# Nanobody variants against the archaeal ribonuclease VapC9

Target, ribonuclease VapC9: MKIILDTNALMVPVQFGVDIFSELSSLNFDEYLVPSGVVRELKGIASSGHGLDQNAARVALSIVPRFRIIETVGAVDDAILRLAIEIGAAVFTNDSELLRRLRDCGVNVVYMRQRSYLESIP

Starting binder, a 118-residue nanobody: EVQLVESGGGLVQPGGSLRLSCAASGFNIEYFRMSWVRQAPGKGLEWIGRIKGDGTTNYNPSLQSLVTISRDNSKNTLYLQMNSLRAEDTATYYCARESYVLGRAVYWGQGTTVTVSS

This is the structural model for those sequences.
Amino acid sequence: MKIILDTNALMVPVQFGVDIFSELSSLNFDEYLVPSGVVRELKGIASSGHGLDQNAARVALSIVPRFRIIETVGAVDDAILRLAIEIGAAVFTNDSELLRRLRDCGVNVVYMRQRSYLESIP
Amino acid sequence: EVQLVESGGGLVQPGGSLRLSCAASGFNIEYFRMSWVRQAPGKGLEWIGRIKGDGTTNYNPSLQSLVTISRDNSKNTLYLQMNSLRAEDTATYYCARESYVLGRAVYWGQGTTVTVSS
């Protein structure tokens, strides 16, 4: 199954020692997609951030090459929603607003529960 | 060093409008979630809304008809437009940078005071 990862999905697990690859595999995801807009956000945070977010973004960027980067245009959240519908992918996000929009459109959402493991809806 | 400096506060009559500014330094505002929060005298913090890295906005539903958050990335500046101001909008207004990892505001300005009075 395909899954699209947003910026916080790449940043938060590394901060709490969660093995994102092991967790995604256990949920039967085998194709991991990162929108190009997310990579730009990570680079921006890594270069101009401070403290915890900067460090998390740098670690996230080190694992991005293991994913498939998909070129996207426009606002990142809008691009994620359009791509998810277009290719029938789930989305991994911890952003409550994006989660709500995705659920309203019938997109399966994965999120990190209790800072320790991933859970999908539905 | 991360710094946020709010300005544009002052005395305004009921029904008036005001635009607050927040000049950011030490980071590029474009890549972060930025928010406005206010505190009326003797009250707790009230979240107004945010602008995300991609330029989209979220608002407190009770305030969304009265406020607009915007930014100018070339000036590294965040804005809050407020309309139809009432006495209950008297508060200190803060801009803040949210942490992606913590999911909450972490860096705050010193605030600018708005007084709505006839």

The site on the target included helical surfaces around Met11, Glu41, Ile45 and Asp53, and an acidic patch formed by Asp77, Asp95 and Glu97. The binder engaged it mainly through its three variable loops, CDR1 to CDR3. Residues are numbered sequentially along each chain, not by an antibody scheme. All structures and binding effects described here were computed rather than measured. Each step edited the working design, meaning the best binder up to that point.

1. Tyr107Phe removed the hydroxyl from a CDR3 residue that rested against target His50. The predicted consequence was greatly weakened binding. No reliable complex was obtained, and the original contact did not explain why the hydroxyl should matter.

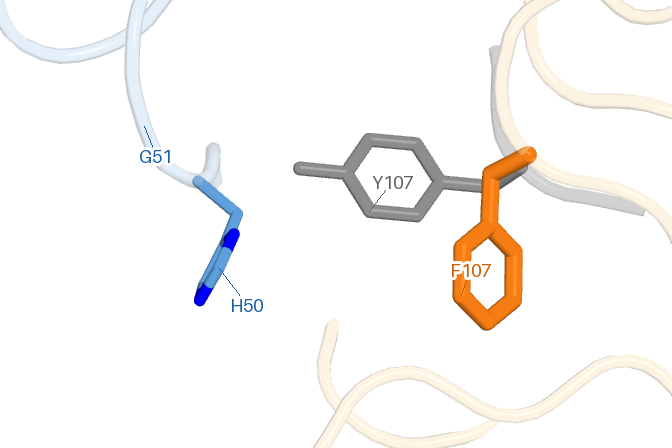
Tyr107Phe overlaid on the earlier pose near target His50 and Gly51, with the old side chain gray, the new one orange and target residues blue. Dashes in these pictures mark polar contacts in a single prediction; only those that persist from model to model count as bonds in the text.

2. Phe32Tyr altered a CDR1 ring touching target Ile45, Ser48 and Gly49, while Val101Pro altered a CDR3 residue that touched target Gln15 and Leu52 and hydrogen-bonded through its backbone to target Asp53. In silico, the pair lowered affinity sharply, leaving the binder's placement uncertain. Proline lacks an amide hydrogen and may have disrupted the backbone bond, but neither edit was isolated.

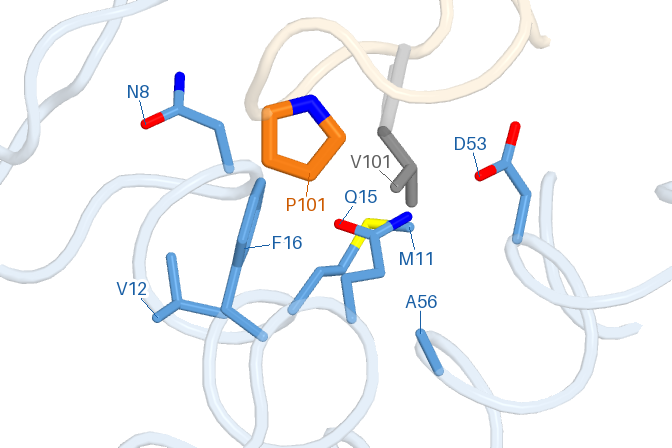
Val101Pro near target Met11, Gln15, Phe16 and Asp53.

3. Phe32Met replaced the same ring beside target Ile45, and Ser99Asp replaced a CDR3 serine hydrogen-bonded to target Asp53. Together they amounted to a large loss for predicted binding, with no dependable pose. Repulsion between the two aspartates was plausible, although the methionine could also have contributed.

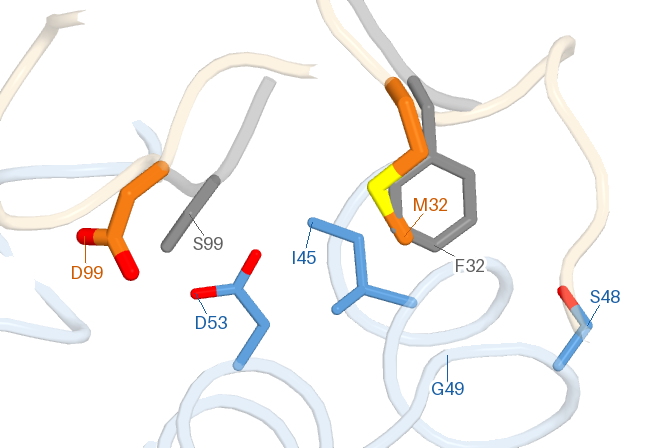
Phe32Met and Ser99Asp with target Ile45, Ser48, Gly49 and Asp53.

4. Phe32Trp enlarged the ring lying against target Ile45, Ser48 and Gly49. The edit appeared to impair modelled binding severely, and the starting sequence remained the working design. Without a credible complex, contacts could not show why this binder accommodated tryptophan poorly.

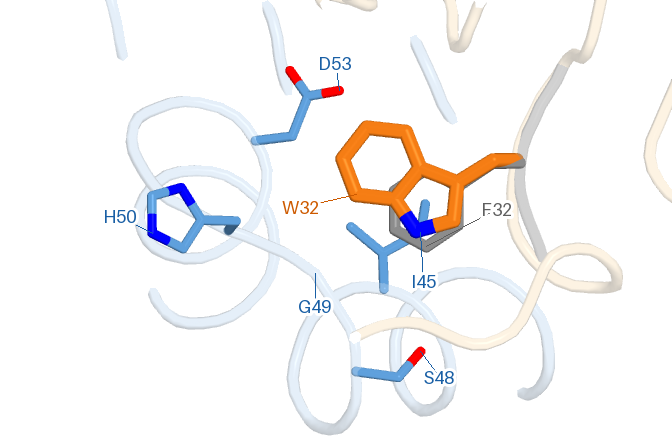
Phe32Trp overlaid on the earlier pose near target Ile45, Ser48, Gly49, His50 and Asp53.

5. Gly103Met added a side chain at a CDR3 position with no persistent target contact. According to the prediction, the variant bound better than the working design, and it was carried forward. Met103 lay against target Asn8, Asn94 and Asp95, and binder Val101 gained contact with target Met11. The added packing probably outweighed what binder Asp54 lost: its packing against target Val76 and a hydrogen bond to the backbone of target Asp77.

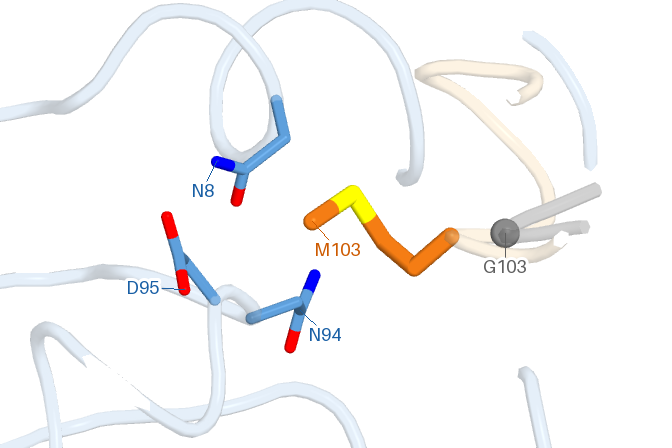
Gly103Met with target Asn8, Asn94 and Asp95.

6. Val101Trp replaced a valine that now sat among target Met11, Gln15, Phe16 and Leu52, its backbone bonded to target Asp53. The computed consequence was much weaker binding. No pose could be trusted, possibly because this largely nonpolar pocket had too little room for an indole ring.

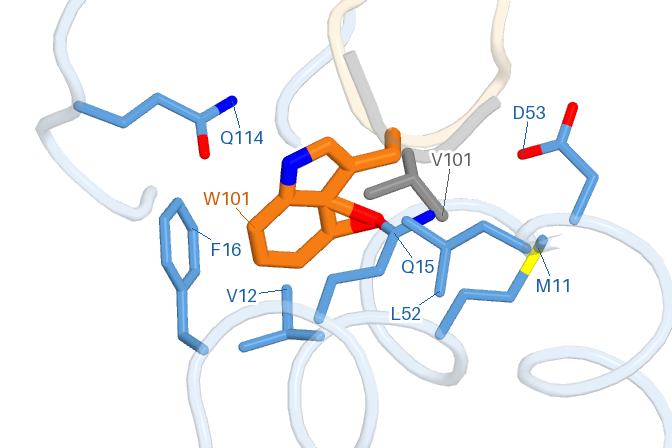
Val101Trp among target Met11, Gln15, Phe16, Leu52 and Asp53.

7. Gly53His changed a CDR2 glycine that made no stable contact with the target. In silico, the edit lowered affinity. Both His53 and binder Tyr100 gained packing and a hydrogen bond with target Glu41, but binder Lys52 lost its salt bridge to target Asp95. Fitting the ring may have shifted the loop at a cost greater than the new bonds repaid.

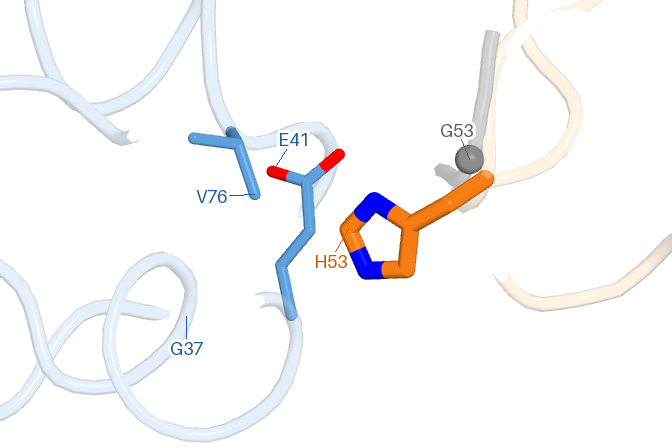
Gly53His with target Gly37, Glu41 and Val76.

8. Gly53Ser changed the same glycine, and Asn58Ser shortened a CDR2 residue resting against target Glu97. The pair represented a gain for predicted binding, and both entered the working design. Ser53 touched and hydrogen-bonded to target Glu41, while Ser58 hydrogen-bonded to target Glu97. Binder Asp54 no longer lay near the like charge of target Glu41, although binder Leu102 lost contact with target Leu52. Small hydroxyl donors probably suited these carboxylates, but the two contributions could not be separated.

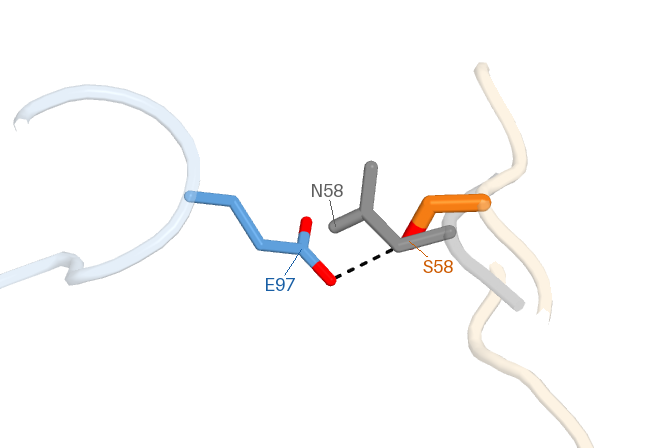
Asn58Ser beside target Glu97.

9. Ser99Asp, now made alone, replaced the serine hydrogen-bonded to target Asp53. It appeared to impair computed binding greatly. Asp99 put a negative charge beside that target aspartate, which lost its packing and backbone hydrogen bond with binder Tyr100, and binder Val101 left target Leu52. Repulsion probably displaced CDR3, and a new salt bridge from binder Arg97 to target Asp53 did not compensate.

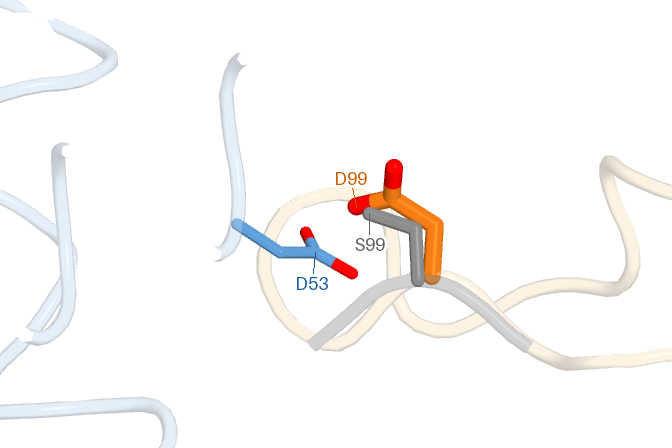
Ser99Asp beside target Asp53.

10. Ser99Lys exchanged the same hydrogen-bonding serine for a positive residue. According to the prediction, the variant bound far worse than the working design, and its orientation was unresolved. Complementing the charge of target Asp53 was therefore not enough, perhaps because the position also required a short side chain.

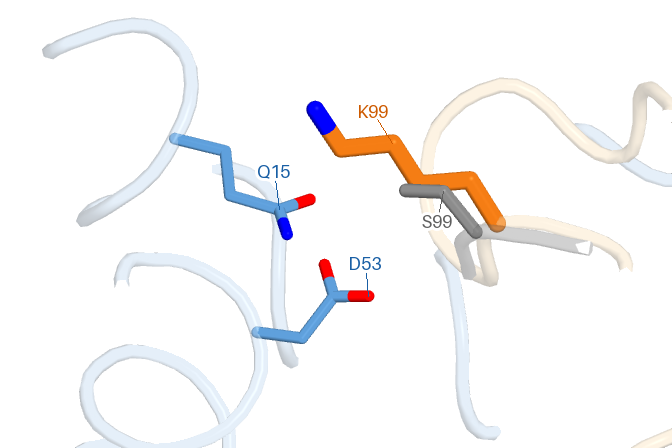
Ser99Lys with target Gln15 and Asp53.

11. Tyr100Ser removed a CDR3 ring that contacted target Thr7, Met11, Ile45 and Asp53. The predicted consequence was weakened binding. Ser100 kept the backbone hydrogen bond to target Asp53 but packed only against target Met11, and binder Val101 lost its own backbone bond to that aspartate. The ring likely both covered the helical surface and steadied the loop.

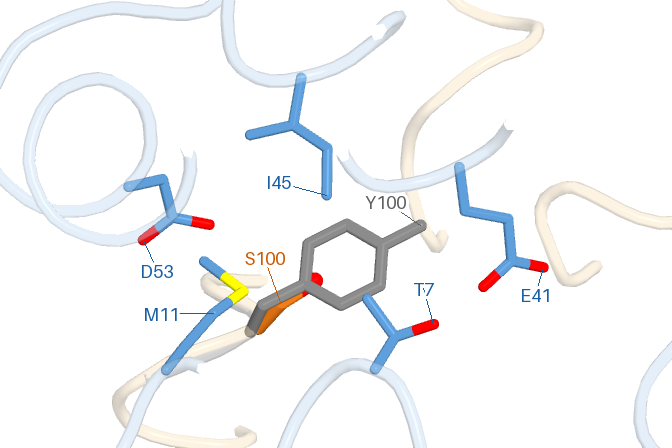
Tyr100Ser with target Thr7, Met11, Glu41, Ile45 and Asp53.

12. Phe32Ser put a small polar residue in place of the ring covering target Ile45, Ser48 and Gly49. In silico, affinity fell. Ser32 made no lasting target contact, presumably being too short to reach the surface that phenylalanine had buried.

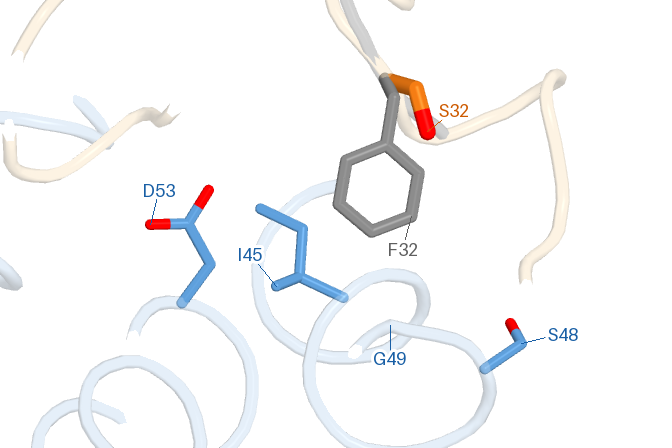
Phe32Ser with target Ile45, Ser48, Gly49 and Asp53.

13. Phe32Asn substituted an amide for that same ring against target Ile45. This was a large loss for modelled binding. Asn32 held no steady contact, and binder Met103 parted from target Asn94. A polar amide was probably a poor substitute for aromatic packing, though the contacts did not clearly explain why it cost more than serine.

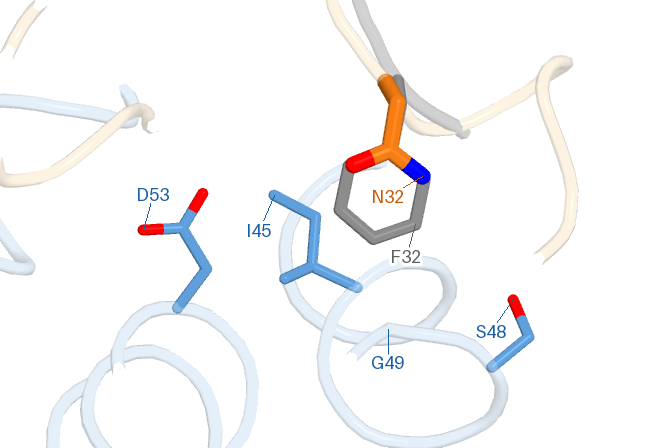
Phe32Asn with target Ile45, Ser48, Gly49 and Asp53.

14. Gly26Ile placed a branched side chain at a CDR1 position that only grazed target Ser48 and His50. The edit appeared to impair predicted binding severely, and no well-defined complex emerged. Isoleucine may have crowded the target or disfavored a backbone conformation accessible to glycine.

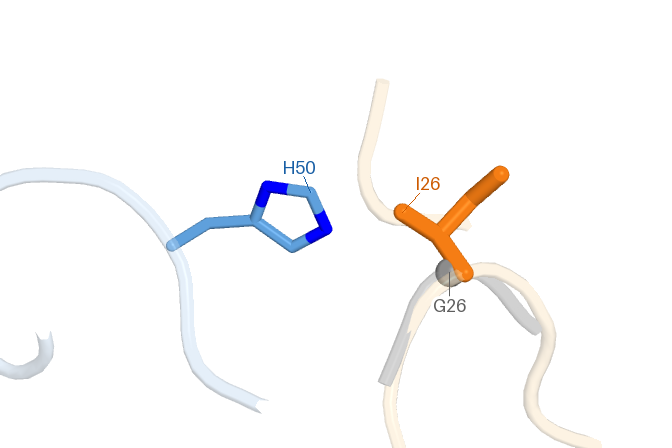
Gly26Ile overlaid on the earlier pose near target His50.

15. Phe32Trp again enlarged the ring touching target Ile45, Ser48 and Gly49. According to the prediction, the variant bound better than the working design, and it was carried forward. Trp32 retained target Ile45 and exchanged the other two contacts for target Asp53 and Gln54. Binder Leu102 regained target Leu52, while binder Val2 and Tyr100 lost packing against target His50 and Asp53, respectively. The binder differed from that of step 4 only by Ser53, Ser58 and Met103, so one or more of these probably let it settle in a way that suited the larger ring.

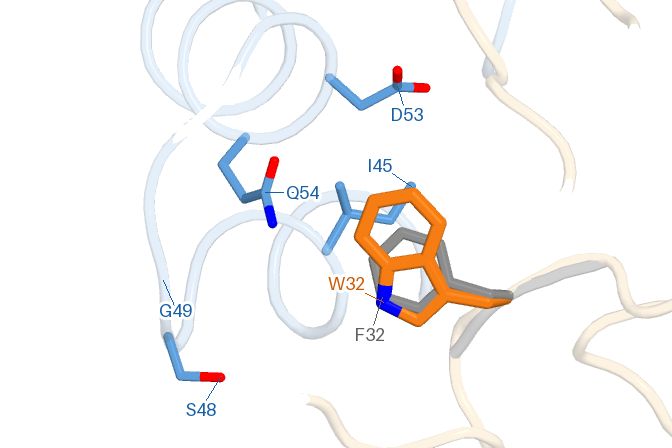
Phe32Trp with target Ile45, Ser48, Gly49, Asp53 and Gln54.

16. Ser53Asp replaced the CDR2 serine that touched and hydrogen-bonded to target Glu41. The computed consequence was greatly weakened binding, without a reliable pose. The likely cause was the exchange of a hydrogen-bond donor for a carboxylate facing another carboxylate.

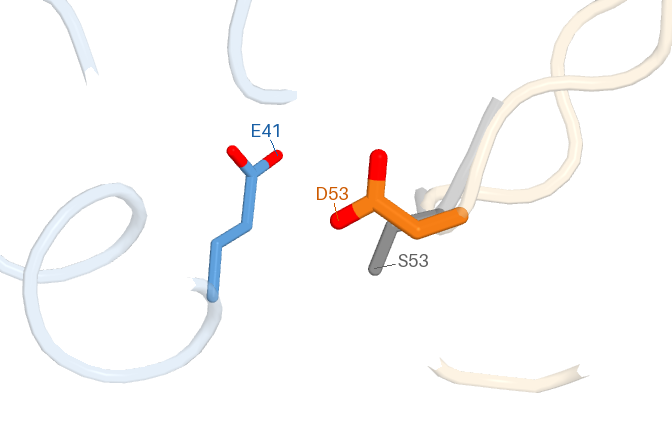
Ser53Asp beside target Glu41.

17. Arg50Ser removed a CDR2 arginine that formed a salt bridge with target Glu97 in the working design. In silico, the edit lowered affinity sharply. Ser50 had no stable target partner, and binder Met103 lost contact with target Asn94. Binder Arg33 gained a bridge to target Glu97, but this apparently could not make up for one fewer positive charge at the acidic patch.

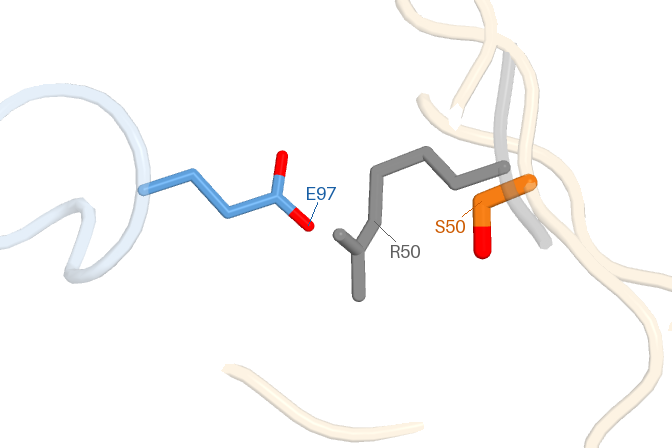
Arg50Ser beside target Glu97.

18. Ser99Asn and Val101Arg changed two CDR3 residues hydrogen-bonded to target Asp53, the valine through its backbone. The valine also packed against that aspartate and target Met11, Gln15, Phe16 and Leu52. The combination was a large loss for predicted binding and gave no convincing complex. A long, charged arginine may have fitted the pocket poorly, or asparagine may have been too large at position 99, but the effects were not separated.

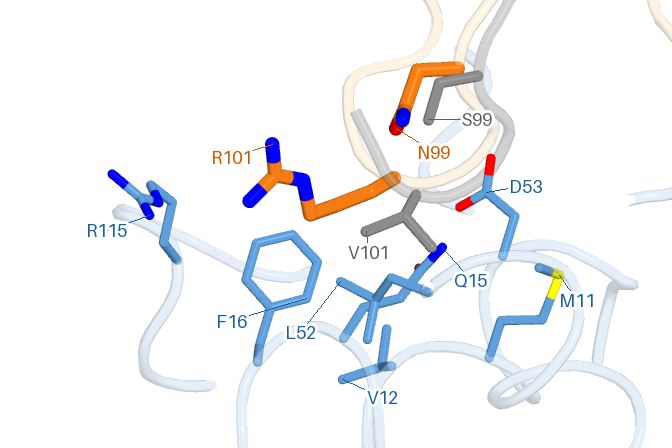
Val101Arg and Ser99Asn near target Met11, Gln15, Phe16, Leu52, Asp53 and Arg115.

The best design overall came from step 15 and carried Phe32Trp, Gly53Ser, Asn58Ser and Gly103Met. It was predicted to bind far better than the starting nanobody, and its interface was modelled with confidence.

Final design: EVQLVESGGGLVQPGGSLRLSCAASGFNIEYWRMSWVRQAPGKGLEWIGRIKSDGTTSYNPSLQSLVTISRDNSKNTLYLQMNSLRAEDTATYYCARESYVLMRAVYWGQGTTVTVSS

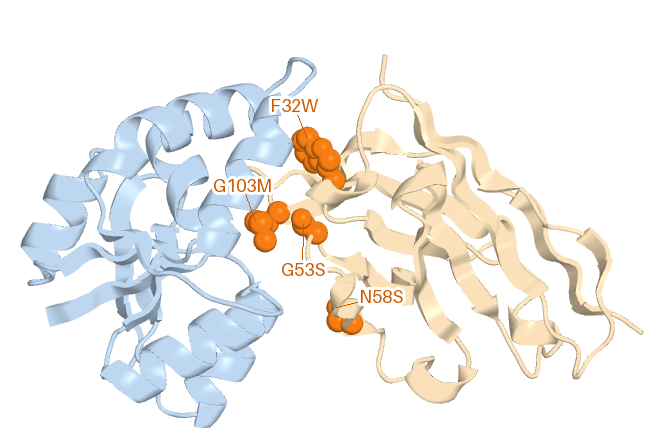
The final complex, with the target pale blue, the binder pale orange and the side chains that differ from the start as orange spheres.

Against the helical surface of VapC9, the predictions favored aromatic binder residues at positions 32 and 100, both reaching target Ile45, and a compact valine at 101 near target Met11 and Phe16. Tryptophan surpassed phenylalanine at 32 only with the other retained edits present. Target Asp53 was best met by binder Ser99 and the backbone of residues 100 and 101, while methionine at 103 extended the packing to target Asn8, Asn94 and Asp95.

On the acidic side, the favored binder offered positive charges and small hydrogen-bond donors. Its Arg33, Arg50 and Lys52 bridged to the target patch of Asp77, Asp95 and Glu97, although only Arg50 was tested by substitution. Its serines at 53 and 58, introduced together, bonded to target Glu41 and Glu97. The predictions argued against aspartate at binder positions 53 and 99, against the bulkier His53, Lys99, Trp101 and Ile26, against small polar residues at 32, 50 and 100, and against removing the hydroxyl of Tyr107.